The starting design is an 80-residue minibinder that lays its second and third helices across its target, a bacterial NlpC/P60 domain-containing protein. All structures and binding effects here are computed, not measured.

Starting binder: MSLEEIEKKLKELKKKEKEIEDPEERKDFKRNLKIAEDLFKIAKKLEKEKGKSRRDEEIKTLIPLIGRLILVLYKQYLNN

Target: MWGGNSAKGCDCSGFVQTVYKANGIQLPRDARQQALKGKQIIPADDFSNVEPGDLLFFGTGNRITHVGLSLGGYRFIHQDSEVRLSSFDEHDPDFSAYRKRTFKRIQRILK

A model of the two together, with the target as the first chain:
């Protein structure tokens, strides 16, 4: 089946690119290239050091397949067909076990 | 900018979409508008959540982002 796990031209990385471009910052179109930009953030266990604008990357194995934009802490926005809110906090109504399980890394573009 | 002001501007921009003559420019405008509309819906949903102080912080994060997209959309329209 085609398109189900692609990180390259998917809506997710285009959404992030659009948001950052609107703020005057150019990012690559491809999520895998976006994952190389900025500074890596090692999240605290409670995600208290994750700030709005940080990029969350997801994937399977060694492959980045998805990217989202943090609202701070556990909650993030990402385009997955449409733009939606998701969370790693099990107590949030928008909790996503799948995104928590496939989470790989965080990059901070903004200083 | 308030969510009420954002809603008004998004409705106005929706009407301007059909005035964009070039098909590729109209397609890009529609895509950017859809993103702004989706973010607005998220902000409205957060406004209705009760008992969570971070709801207010998340809305405060979303508003400038939506505002920037609105500025991009008006620029796209005026350049047409």
């Amino acid at each position: 089946m085609w398109g189900g796990n692609s990180a390259k031209g998917c809506d997710c990385s285009g959404f992030v690119q659009t948001v950052y471009k609107a703020n005057g910052i150019q990012l690559p179109r491809d999520a895998r290239q976006q994952a190389l930009k900025g500074k890596q953030i090692i999240p605290a266990d409670d995600f208290s050091n994750v700030e709005p604008g940080d990029l969350l990357f997801f994937g399977t194995g060694n492959r980045i397949t998805h990217v989202g934009l943090s609202l701070g802490g556990y909650r993030f926005i990402h385009q997955d067909s449409e733009v939606r809110l998701s969370s790693f906090d099990e107590h949030d109504p928008d909790f996503s076990a799948y995104r928590k399980r496939t989470f790989k890394r965080i990059q901070r573009i903004l200083k | 900018m308030s969510l009420e002001e954002i809603e008004k501007k998004l409705k106005e921009l929706k009407k301007k979409e059909k005035e964009i003559e070039d098909p590729e420019e109209r397609k890009d405008f529609k895509r950017n508008l859809k993103i702004a509309e989706d973010l607005f819906k998220i902000a409205k949903k957060l406004e209705k959540e009760k008992g969570k102080s971070r709801r207010d912080e998340e809305i405060k994060t979303l508003i400038p982002l939506i505002g920037r997209l609105i500025l991009v959309l008006y620029k796209q329209y005026l350049n047409n």

On binder helix 2, Arg31 hydrogen-bonds to the target's Thr18 and Gly14 backbone, while Ile35 and Leu39 cover target Phe15. The binder's Asp38, Ile42 and Leu46 follow the target strand from Val83 to Leu85. Binder helix 3 rests on target Leu71, Val19 and Ala22, and the binder's Glu49 and Glu58 form salt bridges with target Arg75. Each step mutates the incumbent, the best binder so far, which is initially this design.

The first step, leucine 65 to lysine with arginine 68 to alanine, makes a much poorer predicted binder than the incumbent. On helix 3, Leu65 covers target Val19 and Arg68 leans on target Ala22. The lysine goes instead to target Leu71, the alanine loses touch, and the binder shifts. Giving up this nonpolar contact probably unseats the helix.

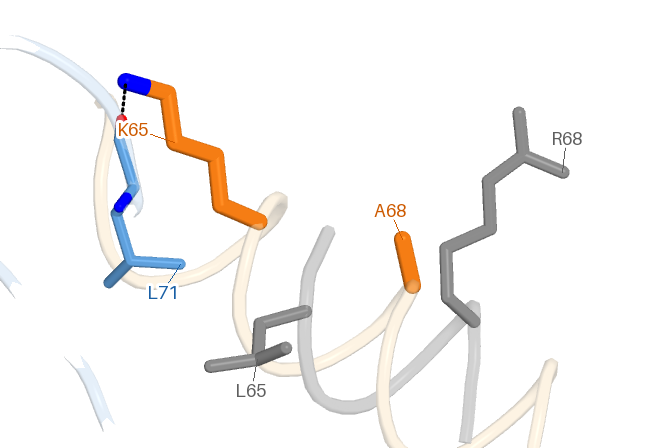
Leucine 65 to lysine and arginine 68 to alanine near target Leu71, with the old binder laid onto the new pose; old side chains are gray, new ones orange and target residues blue. Only one of the repeated predictions is pictured each time, with dashes for its possible hydrogen bonds; the text follows the consensus of the predictions, so the two can differ.

A binder carrying arginine 31 to leucine, asparagine 32 to arginine and threonine 61 to isoleucine roughly matches the incumbent in predicted binding. Leu31 forfeits the arginine's hydrogen bonds and Arg32 lands near the like-charged target Lys21, while Ile61 adds target Pro52 to its Leu71 contact. Losses and gains may cancel, and the incumbent stays.

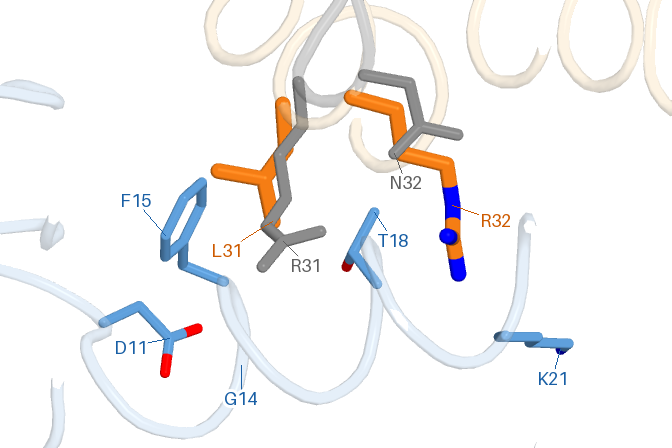
Arginine 31 to leucine and asparagine 32 to arginine, with target Asp11, Gly14, Phe15, Thr18 and Lys21.

Aspartate 38 to glutamate, leucine 46 to alanine and leucine 69 to isoleucine are together strongly unfavorable in the prediction. No reliable placement emerges, so there are no new contacts to read. Lengthening Asp38 could disturb its hydrogen bond to the target's Val83 backbone, and alanine offers target Leu85 less cover. Binder Leu69 only grazes the target to begin with.

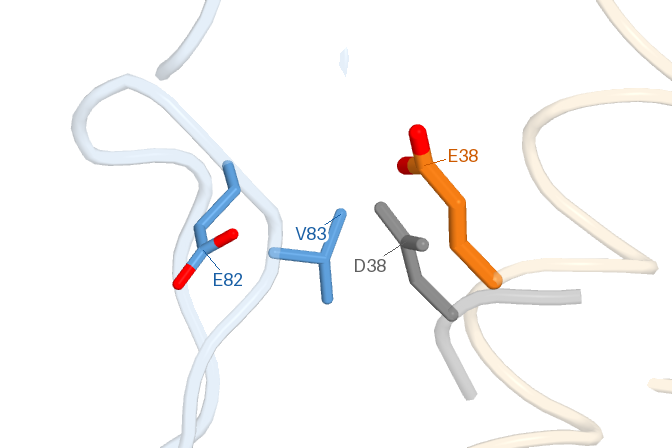
Aspartate 38 to glutamate beside target Glu82 and Val83.

As for glutamate 49 to tyrosine with glutamate 58 to leucine, predicted binding suffers badly. Both salt bridges to target Arg75 disappear. Tyr49, in the binder's loop, finds no lasting partner, and Leu58 keeps only nonpolar contact with target Leu71 and Arg75. That arginine appears to need an acidic partner.

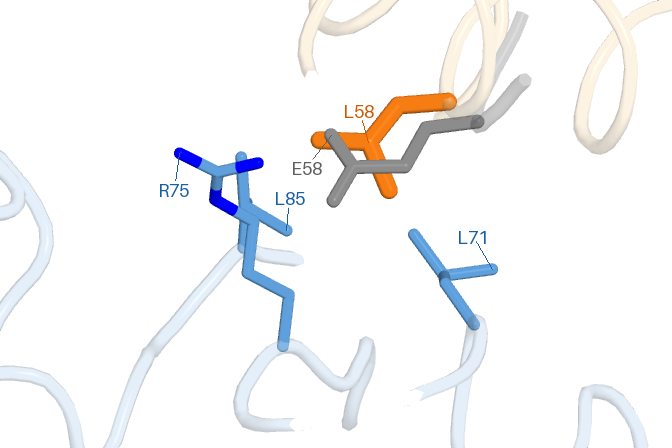
Glutamate 58 to leucine among target Leu71, Arg75 and Leu85.

Think of isoleucine 42 to aspartate with arginine 54 to glutamate as a major predicted downgrade. The binder has no dependable pose. Ile42 normally lies against target Val83, Arg84 and Leu85, where burying a carboxylate would be costly. Glu54 would likely repel target Asp89 and Asp92, the arginine's salt-bridge partners.

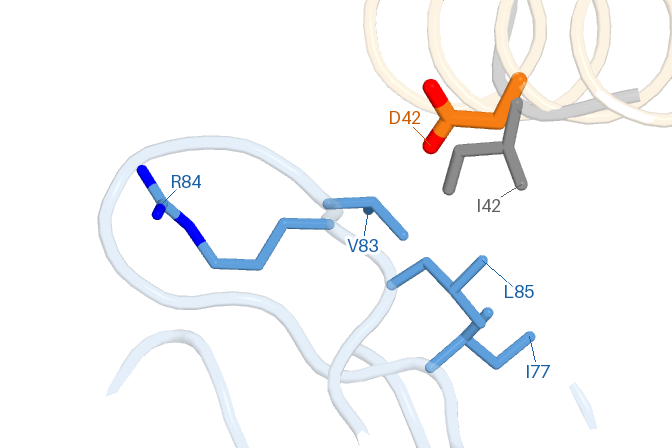
Isoleucine 42 to aspartate, laid onto the earlier pose, with target Ile77, Val83, Arg84 and Leu85.

With threonine 61 to glutamate and leucine 62 to lysine, the binder is expected to bind less avidly. Both original residues touch target Leu71. Glu61 lets go, while Lys62 hydrogen-bonds to the backbone of target Leu71 and Gly72, and the pose moves. The new bonds apparently do not repay placing charges at this nonpolar patch.

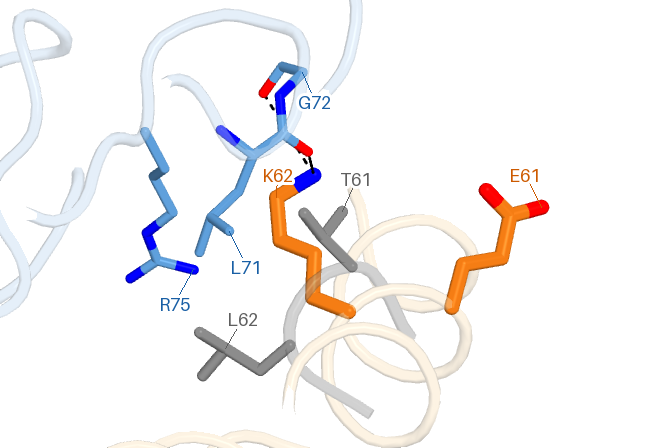
Leucine 62 to lysine and threonine 61 to glutamate near target Leu71, Gly72 and Arg75, with the old binder laid onto the new pose.

Relative to the incumbent, arginine 31 to alanine with isoleucine 42 to glycine makes a far poorer predicted binder. Ala31 loses the arginine's hydrogen bonds, Gly42 only brushes target Leu85, and binder Asp38 loses its backbone bond. Leu31 shed the same bonds without a net penalty, so suspicion falls on glycine, which leaves a gap and tends to loosen helices.

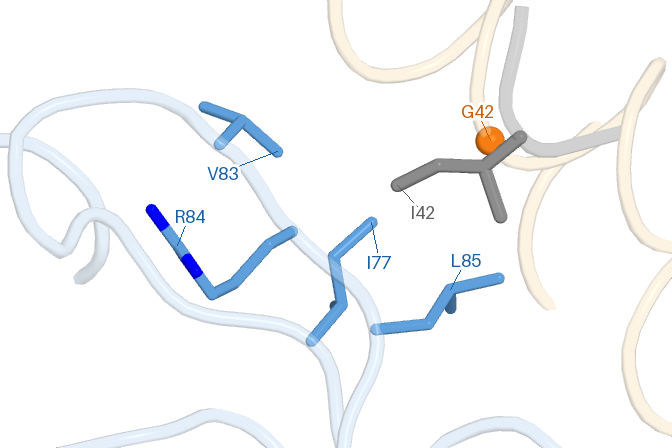
Isoleucine 42 to glycine facing target Ile77, Val83, Arg84 and Leu85.

The variant with glutamate 57 to arginine and glutamine 76 to aspartate outperforms the incumbent in predicted binding, and both mutations carry forward. Neither helix 3 position holds a contact with the target, before or after. Elsewhere, binder Leu39 gains target Val83 and binder Ile35 loses target Thr18, but the contacts do not explain the gain.

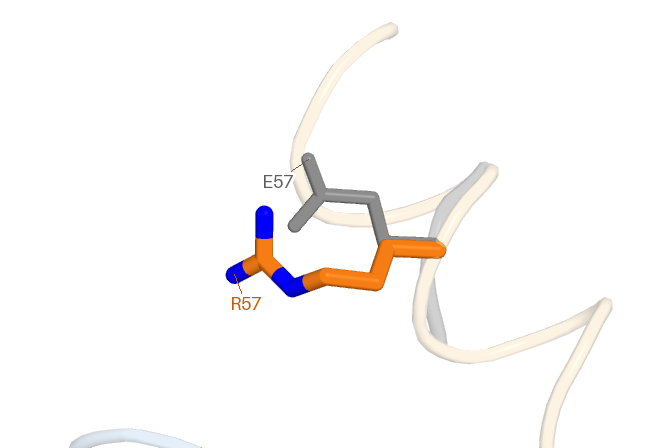
Glutamate 57 to arginine, with no target residue close enough to draw.

Arginine 31 to glutamate, isoleucine 42 to phenylalanine and leucine 69 to phenylalanine are strongly unfavorable as modelled. The complex cannot be placed with confidence. A rigid ring may not fit where Ile42 meets the target strand, and Glu31 would bring an acid near target Asp11, but the causes cannot be separated.

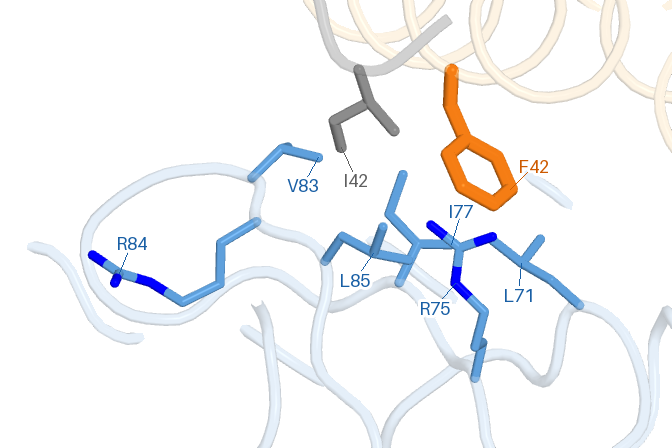
Isoleucine 42 to phenylalanine with target Leu71, Arg75, Ile77, Val83, Arg84 and Leu85.

In the case of arginine 31 to tryptophan, isoleucine 35 to lysine and threonine 61 to valine, predicted binding is essentially unaffected. Trp31 trades hydrogen bonds for contact with target Gly3, Asn5 and Phe15. Lys35 keeps the isoleucine's partners, target Phe15 and Val83, and hydrogen-bonds to target Gln79, while Val61 adds target Pro52. The cost of tucking in a lysine may offset these additions, and none is kept.

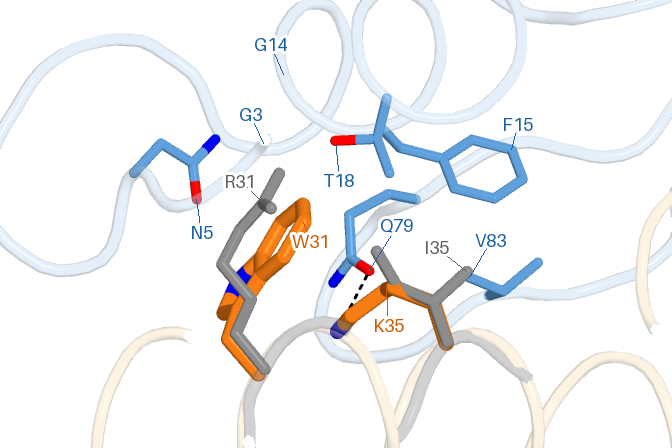
Arginine 31 to tryptophan and isoleucine 35 to lysine with target Gly3, Asn5, Gly14, Phe15, Thr18, Gln79 and Val83.

Count isoleucine 35 to proline, aspartate 38 to glutamate and isoleucine 42 to glutamate as a severe predicted downgrade. No trustworthy pose results. Proline probably distorts helix 2 over target Phe15, while the glutamates put long acidic side chains near target Glu82 and the nonpolar Val83 and Leu85.

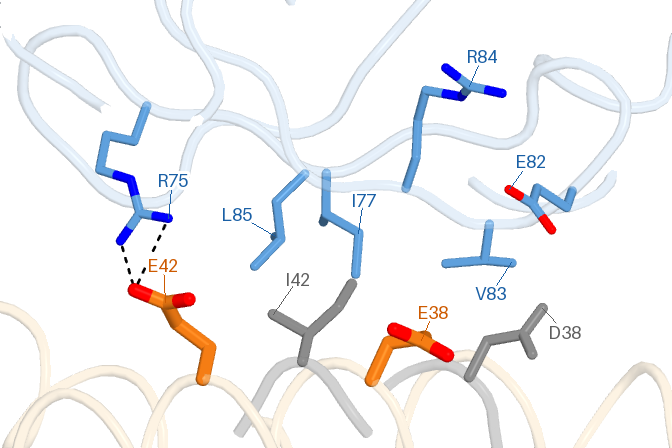
Isoleucine 42 and aspartate 38 to glutamate, with target Arg75, Ile77, Glu82, Val83, Arg84 and Leu85.

With isoleucine 35 to lysine and aspartate 38 to glutamine, the binder is expected to bind far less avidly. Gln38 preserves the bond to the target's Val83 backbone and removes a like-charge pairing with target Glu82. However, the pose shifts, and Lys35 touches only target Val83, leaving Phe15. Its earlier tolerance may have depended on Trp31 or Val61.

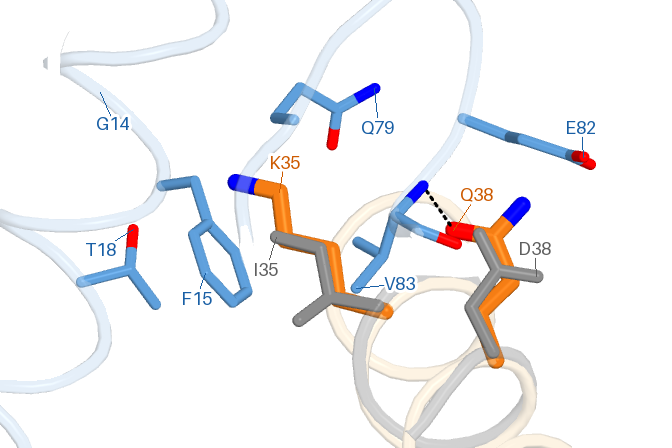
Isoleucine 35 to lysine and aspartate 38 to glutamine with target Gly14, Phe15, Thr18, Gln79, Glu82 and Val83.

Arginine 31 to tyrosine with aspartate 38 to glutamine makes a predicted binder equivalent to the incumbent, which stays. Tyr31 rests against target Thr18 in place of the arginine's hydrogen bonds, and Gln38 again keeps its backbone bond. Glutamine can evidently be accommodated, which points toward Lys35 or the pairing as the previous step's problem.

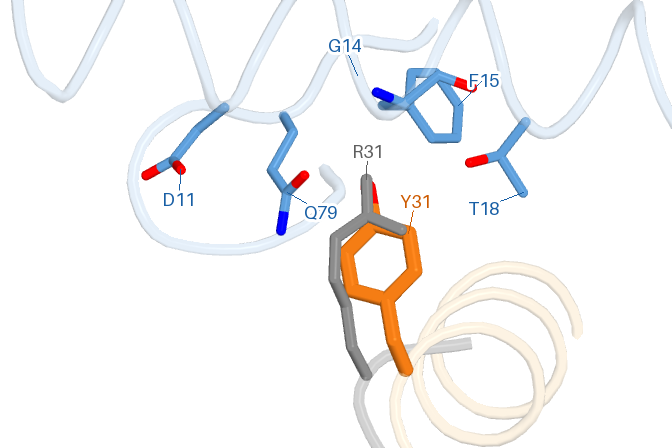
Arginine 31 to tyrosine with target Asp11, Gly14, Phe15, Thr18 and Gln79.

A binder carrying arginine 31 to tryptophan, lysine 45 to arginine and proline 64 to valine outperforms the incumbent in predicted binding and replaces it. Trp31 spreads over target Gly3, Asp11, Gly14, Phe15, Thr18 and Gln79, retaining a hydrogen bond to Thr18. Arg45 only skims target Leu85, and Val64 stays off the interface, though removing proline may steady helix 3. The broad ring is a plausible contributor, but it is not isolated and brought no net gain alongside Lys35 and Val61.

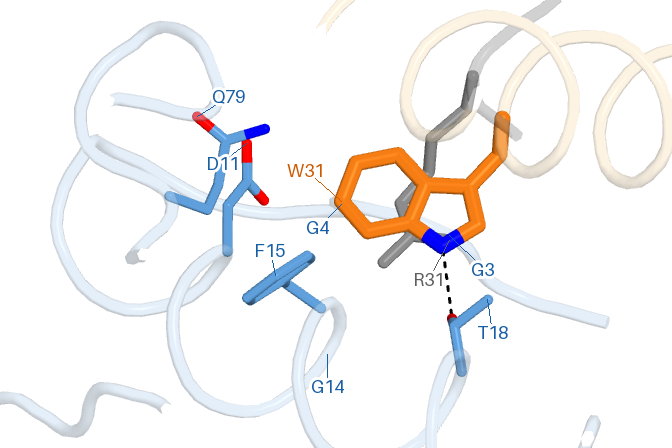
Arginine 31 to tryptophan with target Gly3, Gly4, Asp11, Gly14, Phe15, Thr18 and Gln79.

Tryptophan 31 to arginine, asparagine 32 to leucine and glutamate 58 to arginine are strongly unfavorable for computed binding. Arg31 keeps only the hydrogen bond to target Thr18, which Leu32 now also touches. Arg58 turns the salt bridge with target Arg75 into a meeting of like charges, and binder Arg54 loses target Asp92. Lost ring contact and repulsion probably both contribute.

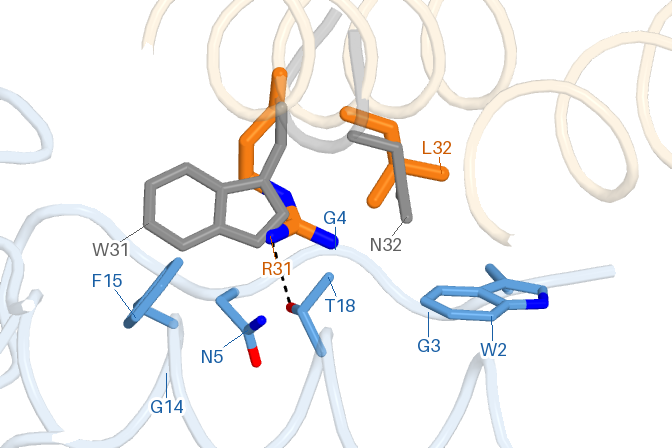
Tryptophan 31 to arginine and asparagine 32 to leucine with target Trp2, Gly3, Gly4, Asn5, Gly14, Phe15 and Thr18.

Turning to lysine 34 to glutamine with leucine 65 to lysine, predicted binding suffers heavily. Position 34 gives up only a glancing touch on target Glu82, but position 65 loses target Val19. The binder shifts, breaking the hydrogen bonds of its Trp31 and Asp38. Lys65 also accompanied a shift in the first step, making it the likelier cause.

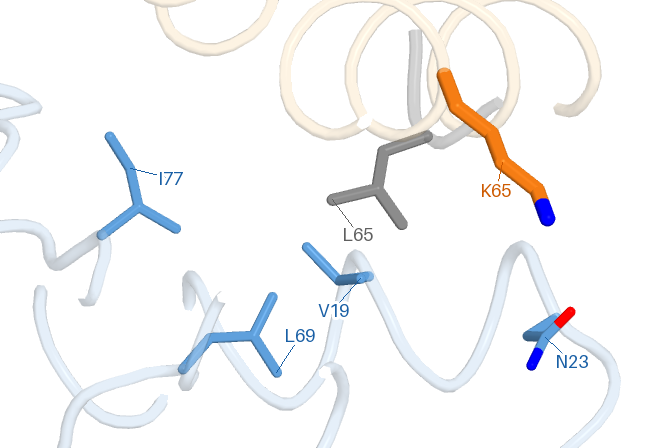
Leucine 65 to lysine with target Val19, Asn23, Leu69 and Ile77.

Regard aspartate 38 to lysine with leucine 69 to tyrosine as a large predicted downgrade. Lys38 gains a salt bridge to target Glu82 but sacrifices the bond to the target's Val83 backbone. Tyr69 presses against target Phe15, Thr18 and Val19, where leucine made little contact, and the pose shifts. The added bulk may push the binder out of its seat.

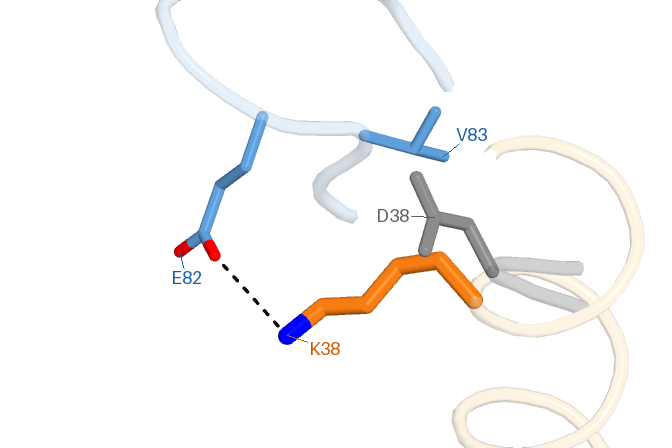
Aspartate 38 to lysine beside target Glu82 and Val83.

With aspartate 38 to serine and leucine 46 to phenylalanine, the binder is expected to bind much less avidly. Ser38 touches target Val83 without the backbone bond. Phe46 adds target Leu71 to its Leu85 contact, but binder Ile42 loses Leu85 and binder Glu49 loses its bridge to target Arg75, suggesting that the ring crowds its neighbors.

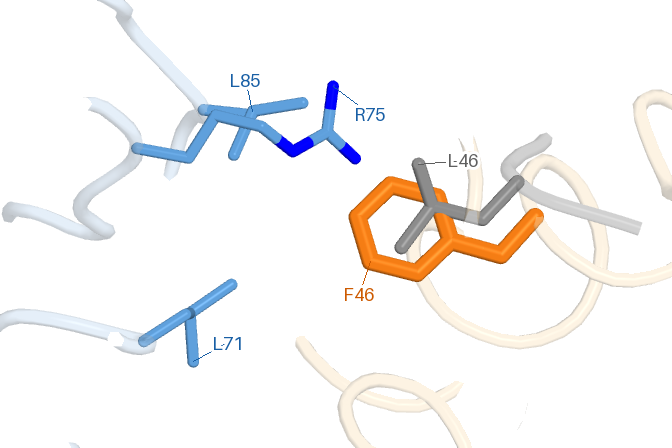
Leucine 46 to phenylalanine with target Leu71, Arg75 and Leu85.

The best design overall comes from step fourteen, carrying Trp31, Arg45 and Val64 along with the earlier Arg57 and Asp76. It is predicted to bind better than the start, with a confidently modelled interface.

Final binder: MSLEEIEKKLKELKKKEKEIEDPEERKDFKWNLKIAEDLFKIAKRLEKEKGKSRRDREIKTLIVLIGRLILVLYKDYLNN

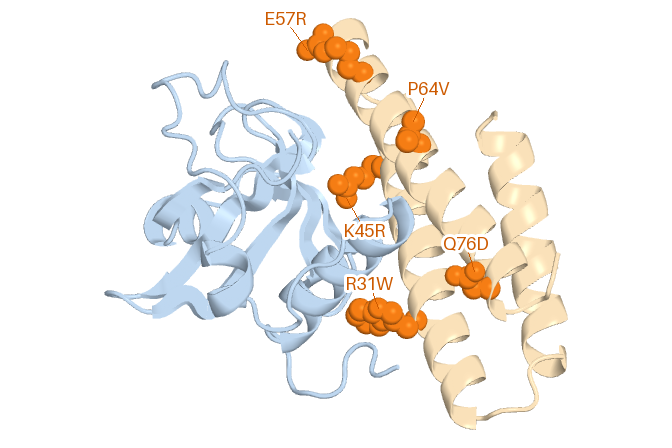
The whole final complex, with the target pale blue, the binder pale orange and side chains that differ from the start as orange spheres.

The predictions favor a nonpolar core of medium-sized binder side chains: Ile35 on target Phe15, Ile42 and Leu46 along target Val83 to Leu85, Leu62 by target Ile77, and Leu65 on target Val19. Binder position 31 tolerates several residues, with tryptophan giving the widest contact. Position 38 suits aspartate, or in one setting glutamine, bonded to the target's Val83 backbone, and position 61 accepts threonine, valine or isoleucine against target Leu71. At the rim, the predictions favor binder Glu49 and Glu58 facing target Arg75, and binder Arg54 near target Asp92.

They disfavor charges in the core, proline at binder position 35, glycine at 42, aromatic rings at 42, 46 or 69, and loss of the acids around target Arg75. Because every step combines mutations, these preferences remain inferences.